# Nanobody mutations at a helical site on Acinetobacter baumannii dUTP diphosphatase

The target was dUTP diphosphatase from Acinetobacter baumannii, an enzyme that hydrolyses dUTP to dUMP. The site was a largely helical surface bordered by loop residues.

Target sequence, possibly a single domain: SLFFNLCEILKLEFNELYKIYLGKNVLNEFRQKNGYKTGNYKKIWNKHEDNYYLFKIINELDVDKSEFCHLVYEKLDNQYQESFKS

Starting nanobody (VHH): QVQLQESGGGSVQAGGSLRLSCVASGSTFSIGYMDWYRQAPGKQRELVAGIGFFGSTEYGDFVKGRFTISRDNAKNTVYLQMDSLKPEDTAVYYCAAESIWSDDPDDGYWGHGTQVTVSS

The predicted pose of the binder on its target:
């Protein structure tokens, strides 16, 4: 029925929204740890904004909730460091 | 919209302690990083402490281990425990919060402030 189909769609969107919510909080914390308030943080990483890499990471991860935030942070940090190697 | 309300300010003798609280209400799911700032008359506003959603912390250089920030995400509340207070800590203390959906560090929510006065 349409009701059950809508519930399944909302359930899928809720899971994706939850991942985005957690990921955005990880990015927010990552920015702060890397000089966001002092102007030292570089928002453009290798020609893309940091959100581009965040969503790429979120979309590729298929892990338990307990590992998700840690892995997102680690992958953001790896990409950030790599983007500014000379 | 998010509203921030500070409490716990007041007058204390040098060497004393105060605990500030800041309660967020409204669209609190938007709140990520939360901060305490202070501003004394004639001075620029300066960062006292900040705390991320997952508990990472930072402190202004002048704090030197005297203050501790903490947060309770279930209560949408951030705390500032201030110990070993000095007259130079006298200021209005402001709670601030950053939206996780914003890309502008100047975009955020601010409380009305609470006065802290430290007598020598």
């Amino acid at each position: 029925s349409l009701f059950f189909n809508l519930c399944e769609i909302l359930k899928l969107e809720f899971n994706e929204l939850y991942k985005i919510y957690l990921g955005k909080n990880v990015l927010n914390e990552f920015r702060q740890k890397n000089g966001y308030k002092t102007g030292n943080y570089k928002k453009i990483w290798n020609k893309h904004e940091d959100n581009y890499y965040l969503f790429k990471i979120i979309n590729e991860l298929d892990v338990d909730k307990s590992e998700f935030c840690h892995l997102v942070y680690e992958k953001l940090d790896n990409q950030y460091q790599e983007s500014f190697k000379s | 919209q998010v509203q921030l309300q500070e409490s716990g300010g007041g007058s204390v003798q040098a060497g004393g302690s105060l605990r500030l609280s800041c309660v967020a209400s409204g669209s609190t799911f938007s709140i990520g990083y939360m901060d305490w700032y202070r501003q004394a008359p004639g001075k620029q506003r300066e960062l006292v402490a900040g705390i991320g959603f997952f508990g990472s912390t930072e402190y202004g250089d002048f704090v030197k281990g005297r203050f501790t920030i903490s947060r309770d995400n279930a209560k949408n509340t951030v705390y500032l425990q201030m110990d070993s207070l000095k007259p130079e800590d006298t200021a209005v203390y402001y709670c601030a919060a950053e939206s996780i959906w914003s890309d502008d560090p100047d975009d955020g929510y601010w409380g009305h402030g609470t006065q802290v006065t430290v007598s020598s």

Numbering is sequential along each chain and follows no antibody scheme. All structures and binding outcomes were predictions, with no experimental measurements behind them.

Initially, binder CDR1 and CDR2 lay along the target helix spanning I20 to K33, while CDR3 extended from that helix to target Y36 and K43.

## 1. F53->R, F54->L, E98->D

With these mutations in place, the binder was predicted to bind better than the starting design. In CDR2, R53 preserved the packing against target Y21 and N25 and added hydrogen bonds to Y21 and E29, plausibly because arginine combines a long aliphatic stem with a polar tip. L54 retained the phenylalanine's contacts. In CDR3, the shorter D98 gave up target N28 and Y36 but formed a salt bridge with K37. All three were carried forward, their individual contributions unresolved.

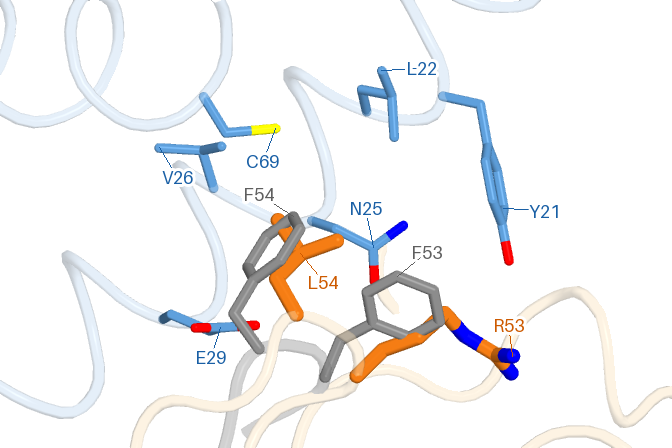
Binder F54->L and F53->R (old side chains gray, new orange) are shown with target Y21, N25, V26, E29 and C69 (blue). Dashes in these pictures mark polar contacts in a single prediction; the discussion ignores those that don't recur across predictions.

## 2. Y33->M, E58->D

Swapping in this pair produced a stronger predicted binder than the running best. In CDR1, M33 kept the tyrosine's contacts and also rested against target N28, suggesting that a flexible chain fitted the helix better. In CDR2, D58 settled against target Q32, which E58 had only grazed. Both mutations were retained.

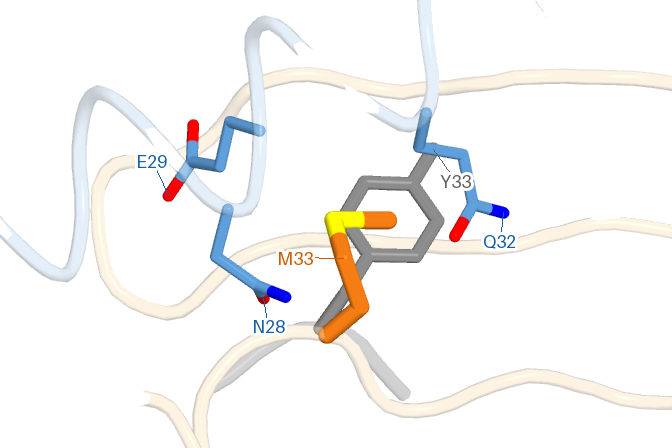
Binder Y33->M is shown with target N28, E29 and Q32.

## 3. G32->A, I100->S, D104->Y

This candidate appeared, in the model, to bind far less strongly than the running best. In CDR3, I100 had covered target Y21, K24, N25 and N28. Serine hydrogen-bonded to Y21 and N25 but lost the others, probably a poor exchange for buried nonpolar surface. Y104 replaced a backbone hydrogen bond to target Y36 with packing, and binder A32 remained peripheral.

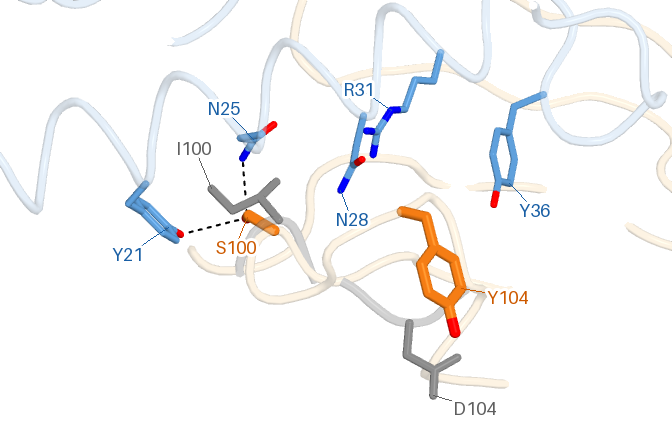
Binder I100->S and D104->Y are shown near target Y21, N25 and Y36, with the old binder superposed on the new pose.

## 4. G52->P, S102->E, D104->Y

The computed consequence for complex formation was a large loss. Binder S102 and D104 had made backbone hydrogen bonds to target R31 and Y36, respectively, and G52 had skirted E29. No reliable pose emerged, so distortion of CDR2 by proline remained only one possible cause.

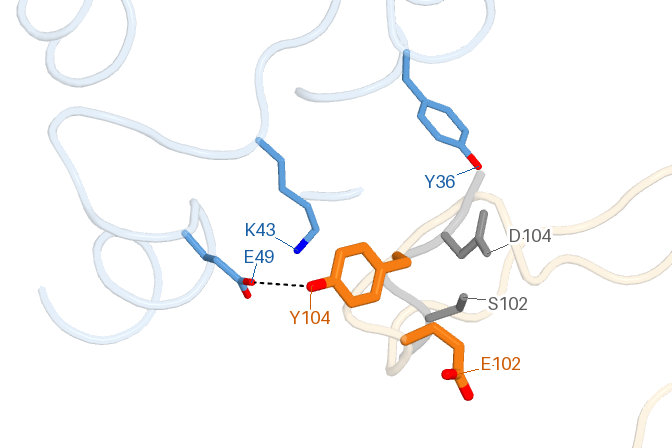
Binder D104->Y and S102->E are shown with target Y36, K43 and E49.

## 5. D35->M, L54->Q, S56->N, D98->R

The predicted effect on binding was severely detrimental, and the binder could not be placed with confidence. Binder D35 and D98 had both paired with target K37, so removing one charge and reversing the other probably disfavored that lysine. Q54 also put a polar group where leucine had met target V26 and C69, while N56 altered a neighbor of target E29.

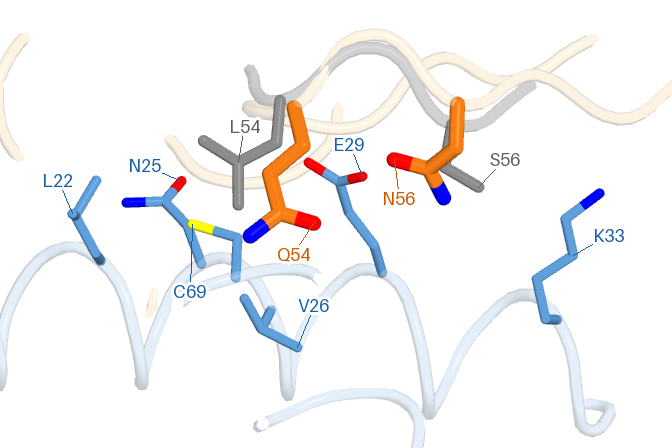
Binder L54->Q and S56->N are superposed on the earlier pose beside target V26, E29, K33 and C69.

## 6. R53->K, L54->P, I100->S, D104->E

With these mutations, the binder was expected to bind far worse than the running best. Its position on the target was uncertain. Binder R53, L54 and I100 had all converged on target N25, so the changes may have undermined the helix contact from both CDR2 and CDR3.

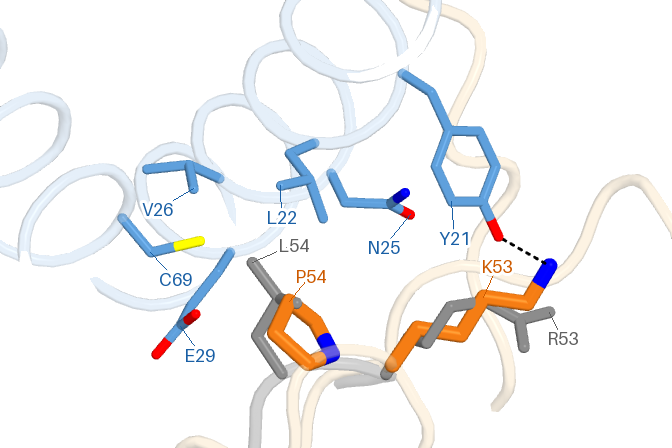
Binder L54->P and R53->K are shown with target Y21, N25, V26 and E29.

## 7. F29->W, S56->L, T57->K, G108->L

Introducing this set gave a stronger modelled binder. In CDR2, L56 kept serine's contacts with target E29 and reached K33 and Y73. In CDR3, L108 lay against target K37, where glycine had made no lasting contact. Both leucines plausibly exploited the nonpolar stems of lysines. In CDR1, W29 added packing against target Y21, whereas position 57 lost its backbone hydrogen bond to target K33. All four entered the running best.

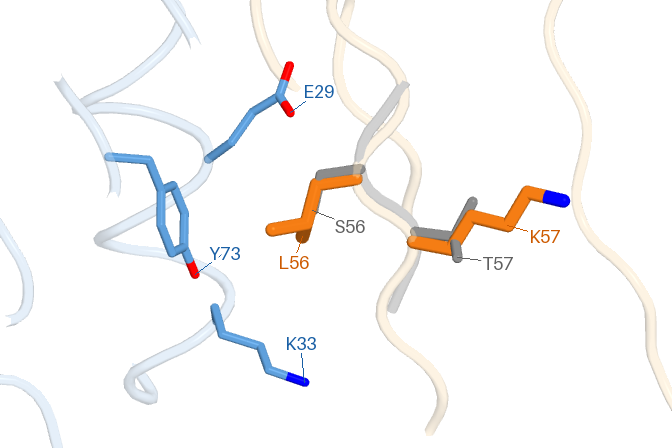
Binder S56->L and T57->K are shown with target E29, K33 and Y73.

## 8. G52->Y, R53->S, L54->Y, D103->E

This candidate was predicted to bind much less strongly than the running best, and yielded no dependable complex. Binder R53 and L54 had gripped the target helix, and D103 had formed salt bridges with target R31 and K43. Crowding in CDR2 or a displaced carboxylate in CDR3 could have contributed.

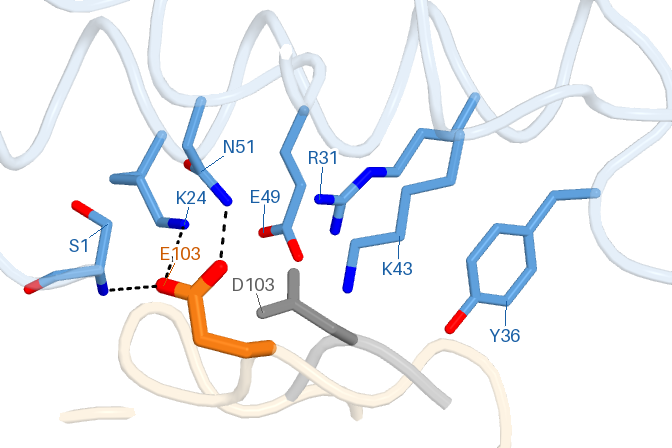
Binder D103->E is shown with target R31, Y36, K43, E49 and N51.

## 9. M33->T, D35->E, G55->N, D103->Y

These mutations brought a large loss in predicted binding. Y103 lay against target R31 and K43 and made new hydrogen bonds, but could not reproduce aspartate's salt bridges. T33 lost methionine's packing against target E29 and Q32. Either loss may have mattered, whereas E35 still paired with target K37 and binder N55 stayed marginal.

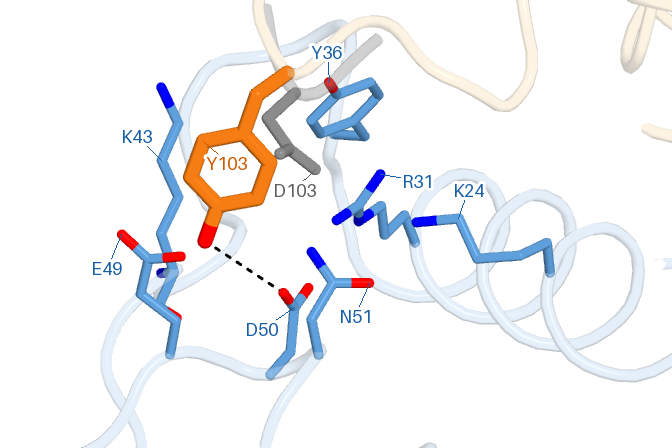
Binder D103->Y is shown with target R31, K43, D50 and N51.

## 10. D58->H, D98->Y

The computed effect of this pair was strongly detrimental. Y98 still touched target K37 but lost the salt bridge and the hydrogen bond to N28. H58 left target Q32 to hydrogen-bond with K37. Removing acidic groups near this lysine was a likely cost, consistent with candidate 5.

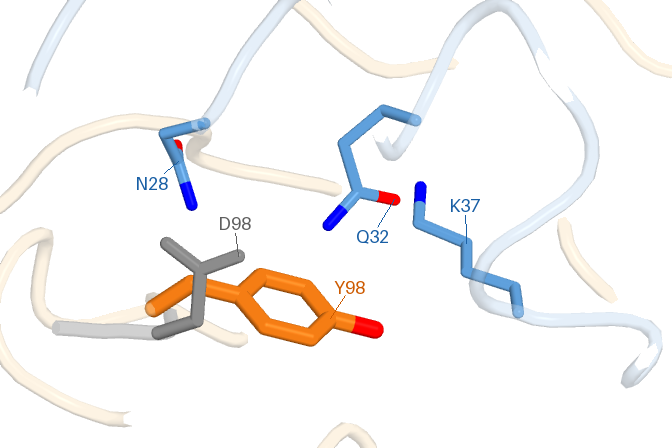
Binder D98->Y is shown with target N28, Q32 and K37.

## 11. G52->S, R53->F, P105->V

With these in place, predicted binding was far worse. The restored F53 packed against target Y21 and N25 without arginine's hydrogen bonds, and binder W29 and M33 lost backbone hydrogen bonds too. S52 remained marginal and V105 kept contact with target Y36. Together with candidate 1, this suggested a preference for arginine at 53, though neither isolated it.

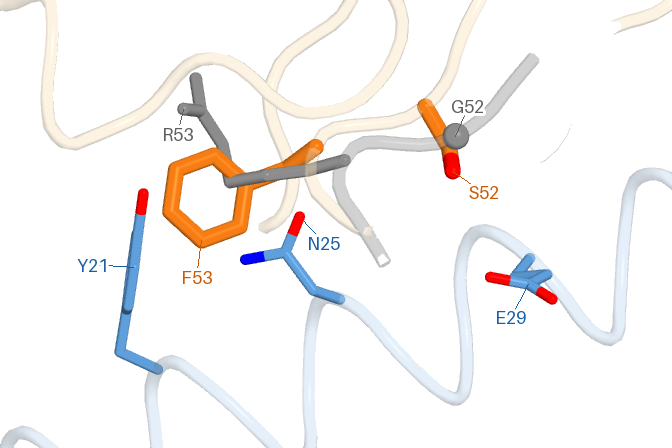
Binder R53->F and G52->S are shown with target Y21, N25 and E29.

## 12. M33->L, G50->H

Swapping in this pair left a much weaker predicted binder. L33 traded packing against target E29 for N28. In CDR2, H50 engaged target Q32 and K37, where glycine had scarcely reached Q32, while binder D35 and D58 lost their hydrogen bonds to Q32. The added bulk may have displaced existing polar partners.

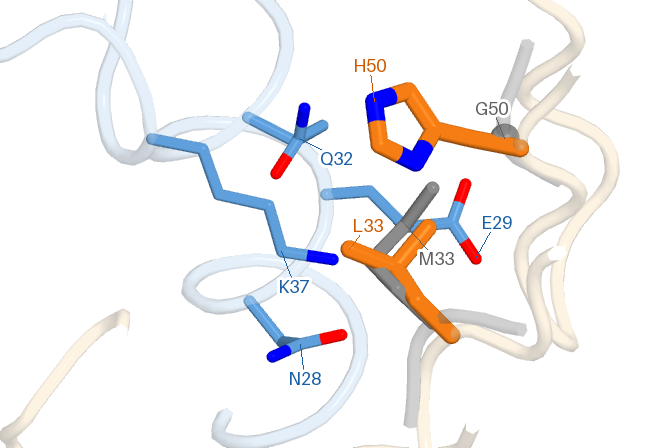
Binder M33->L and G50->H are shown with target N28, E29, Q32 and K37.

## 13. W29->F, W101->V

In the model, this candidate bound less strongly than the running best. F29 retained tryptophan's contacts with target Y21, but V101 in CDR3 no longer reached target I20 and K24. Loss of the large ring at 101 was therefore the likelier cause.

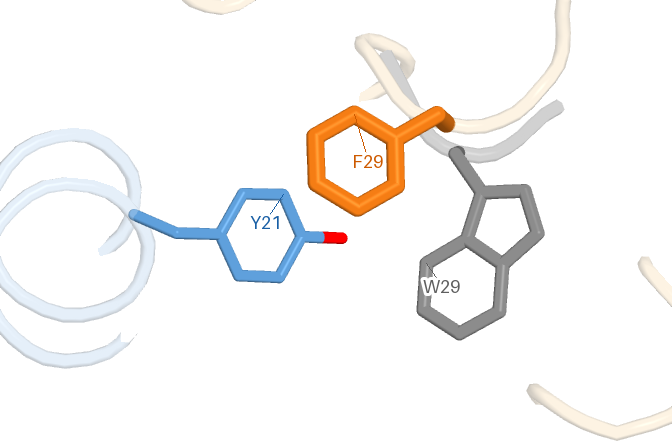
Binder W29->F is shown with target Y21.

## 14. G52->K, D103->W

The predicted result was a large loss of binding, with no trustworthy pose. Tryptophan removed the charge that had paired with target R31 and K43, and lysine added bulk where glycine had bordered target E29. Their effects could not be separated.

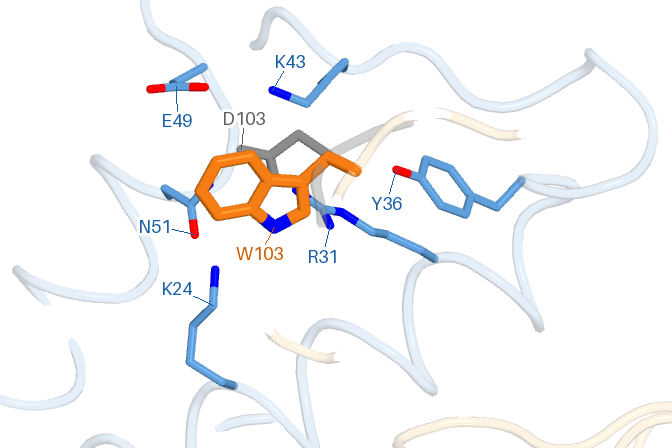
Binder D103->W is superposed on the earlier pose beside target R31, Y36, K43 and N51.

## 15. G55->E, P105->R

The effect on modelled binding was detrimental. In CDR3, R105 kept proline's packing against target Y36, reached G39 and added hydrogen bonds to Y36 and K37. In CDR2, E55, like glycine, only brushed target E29. The contacts did not explain the decline.

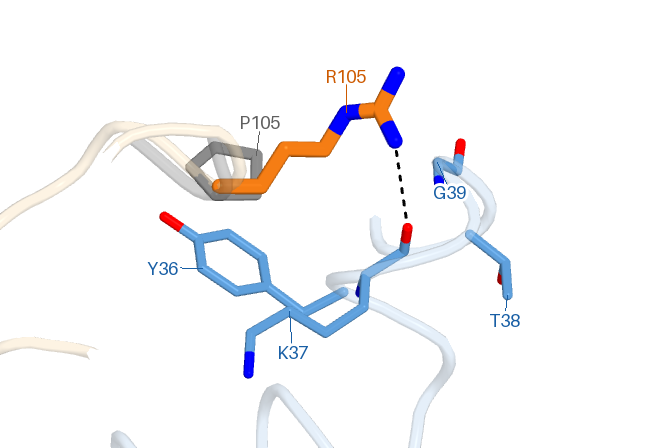
Binder P105->R is shown with target Y36, K37, T38 and G39.

## 16. I31->L, R53->P, I100->L

With these mutations, the binder was expected to bind far worse than the running best. P53 retained only target N25, losing arginine's contacts with Y21 and E29. L100 exchanged packing against target K24 for a backbone hydrogen bond, and binder L31 made no persistent contact. Binder L56 and D58 also lost packing, consistent with proline disturbing CDR2.

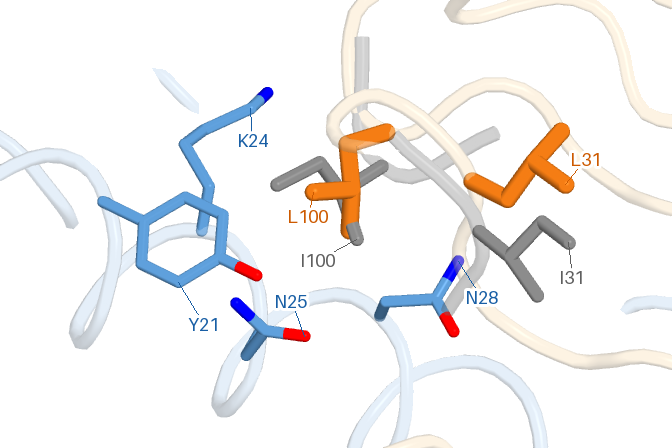
Binder I100->L and I31->L are shown with target Y21, K24, N25 and N28.

## Final design and target preferences

Candidate 7 was the overall best, with a confidently modelled interface and far better predicted binding than the start. It carried F29->W, Y33->M, F53->R, F54->L, S56->L, T57->K, E58->D, E98->D and G108->L.

Final sequence: QVQLQESGGGSVQAGGSLRLSCVASGSTWSIGMMDWYRQAPGKQRELVAGIGRLGLKDYGDFVKGRFTISRDNAKNTVYLQMDSLKPEDTAVYYCAADSIWSDDPDDLYWGHGTQVTVSS

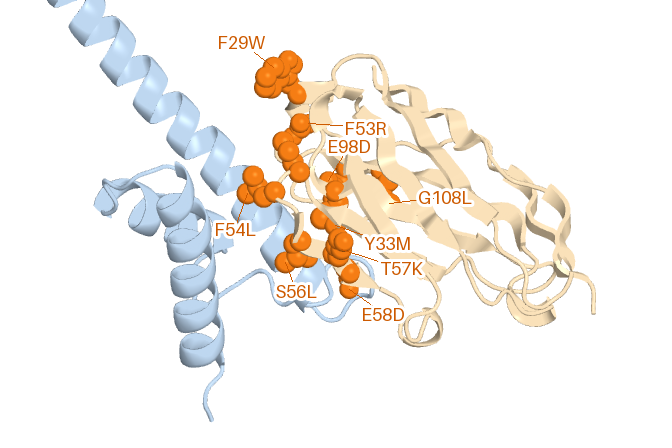
The final complex is shown with the target pale blue, the binder pale orange and side chains differing from the start as orange spheres.

Because mutations were always combined, preferences at single positions remained inferences. Along the target helix, the predictions favored nonpolar binder side chains (W29, M33, L54, L56, I100 and W101), together with R53, which both packed and hydrogen-bonded. Toward the target's basic residues they favored aspartates: binder D35 and D98 for target K37, with L108 alongside, and binder D103 for target R31 and K43. Binder D58 supplied a polar partner for target Q32.

The predictions disfavored candidates that removed these acids, shrank binder positions 100 or 101, replaced the glycines at 50, 52 or 55, or put proline at 52 to 54.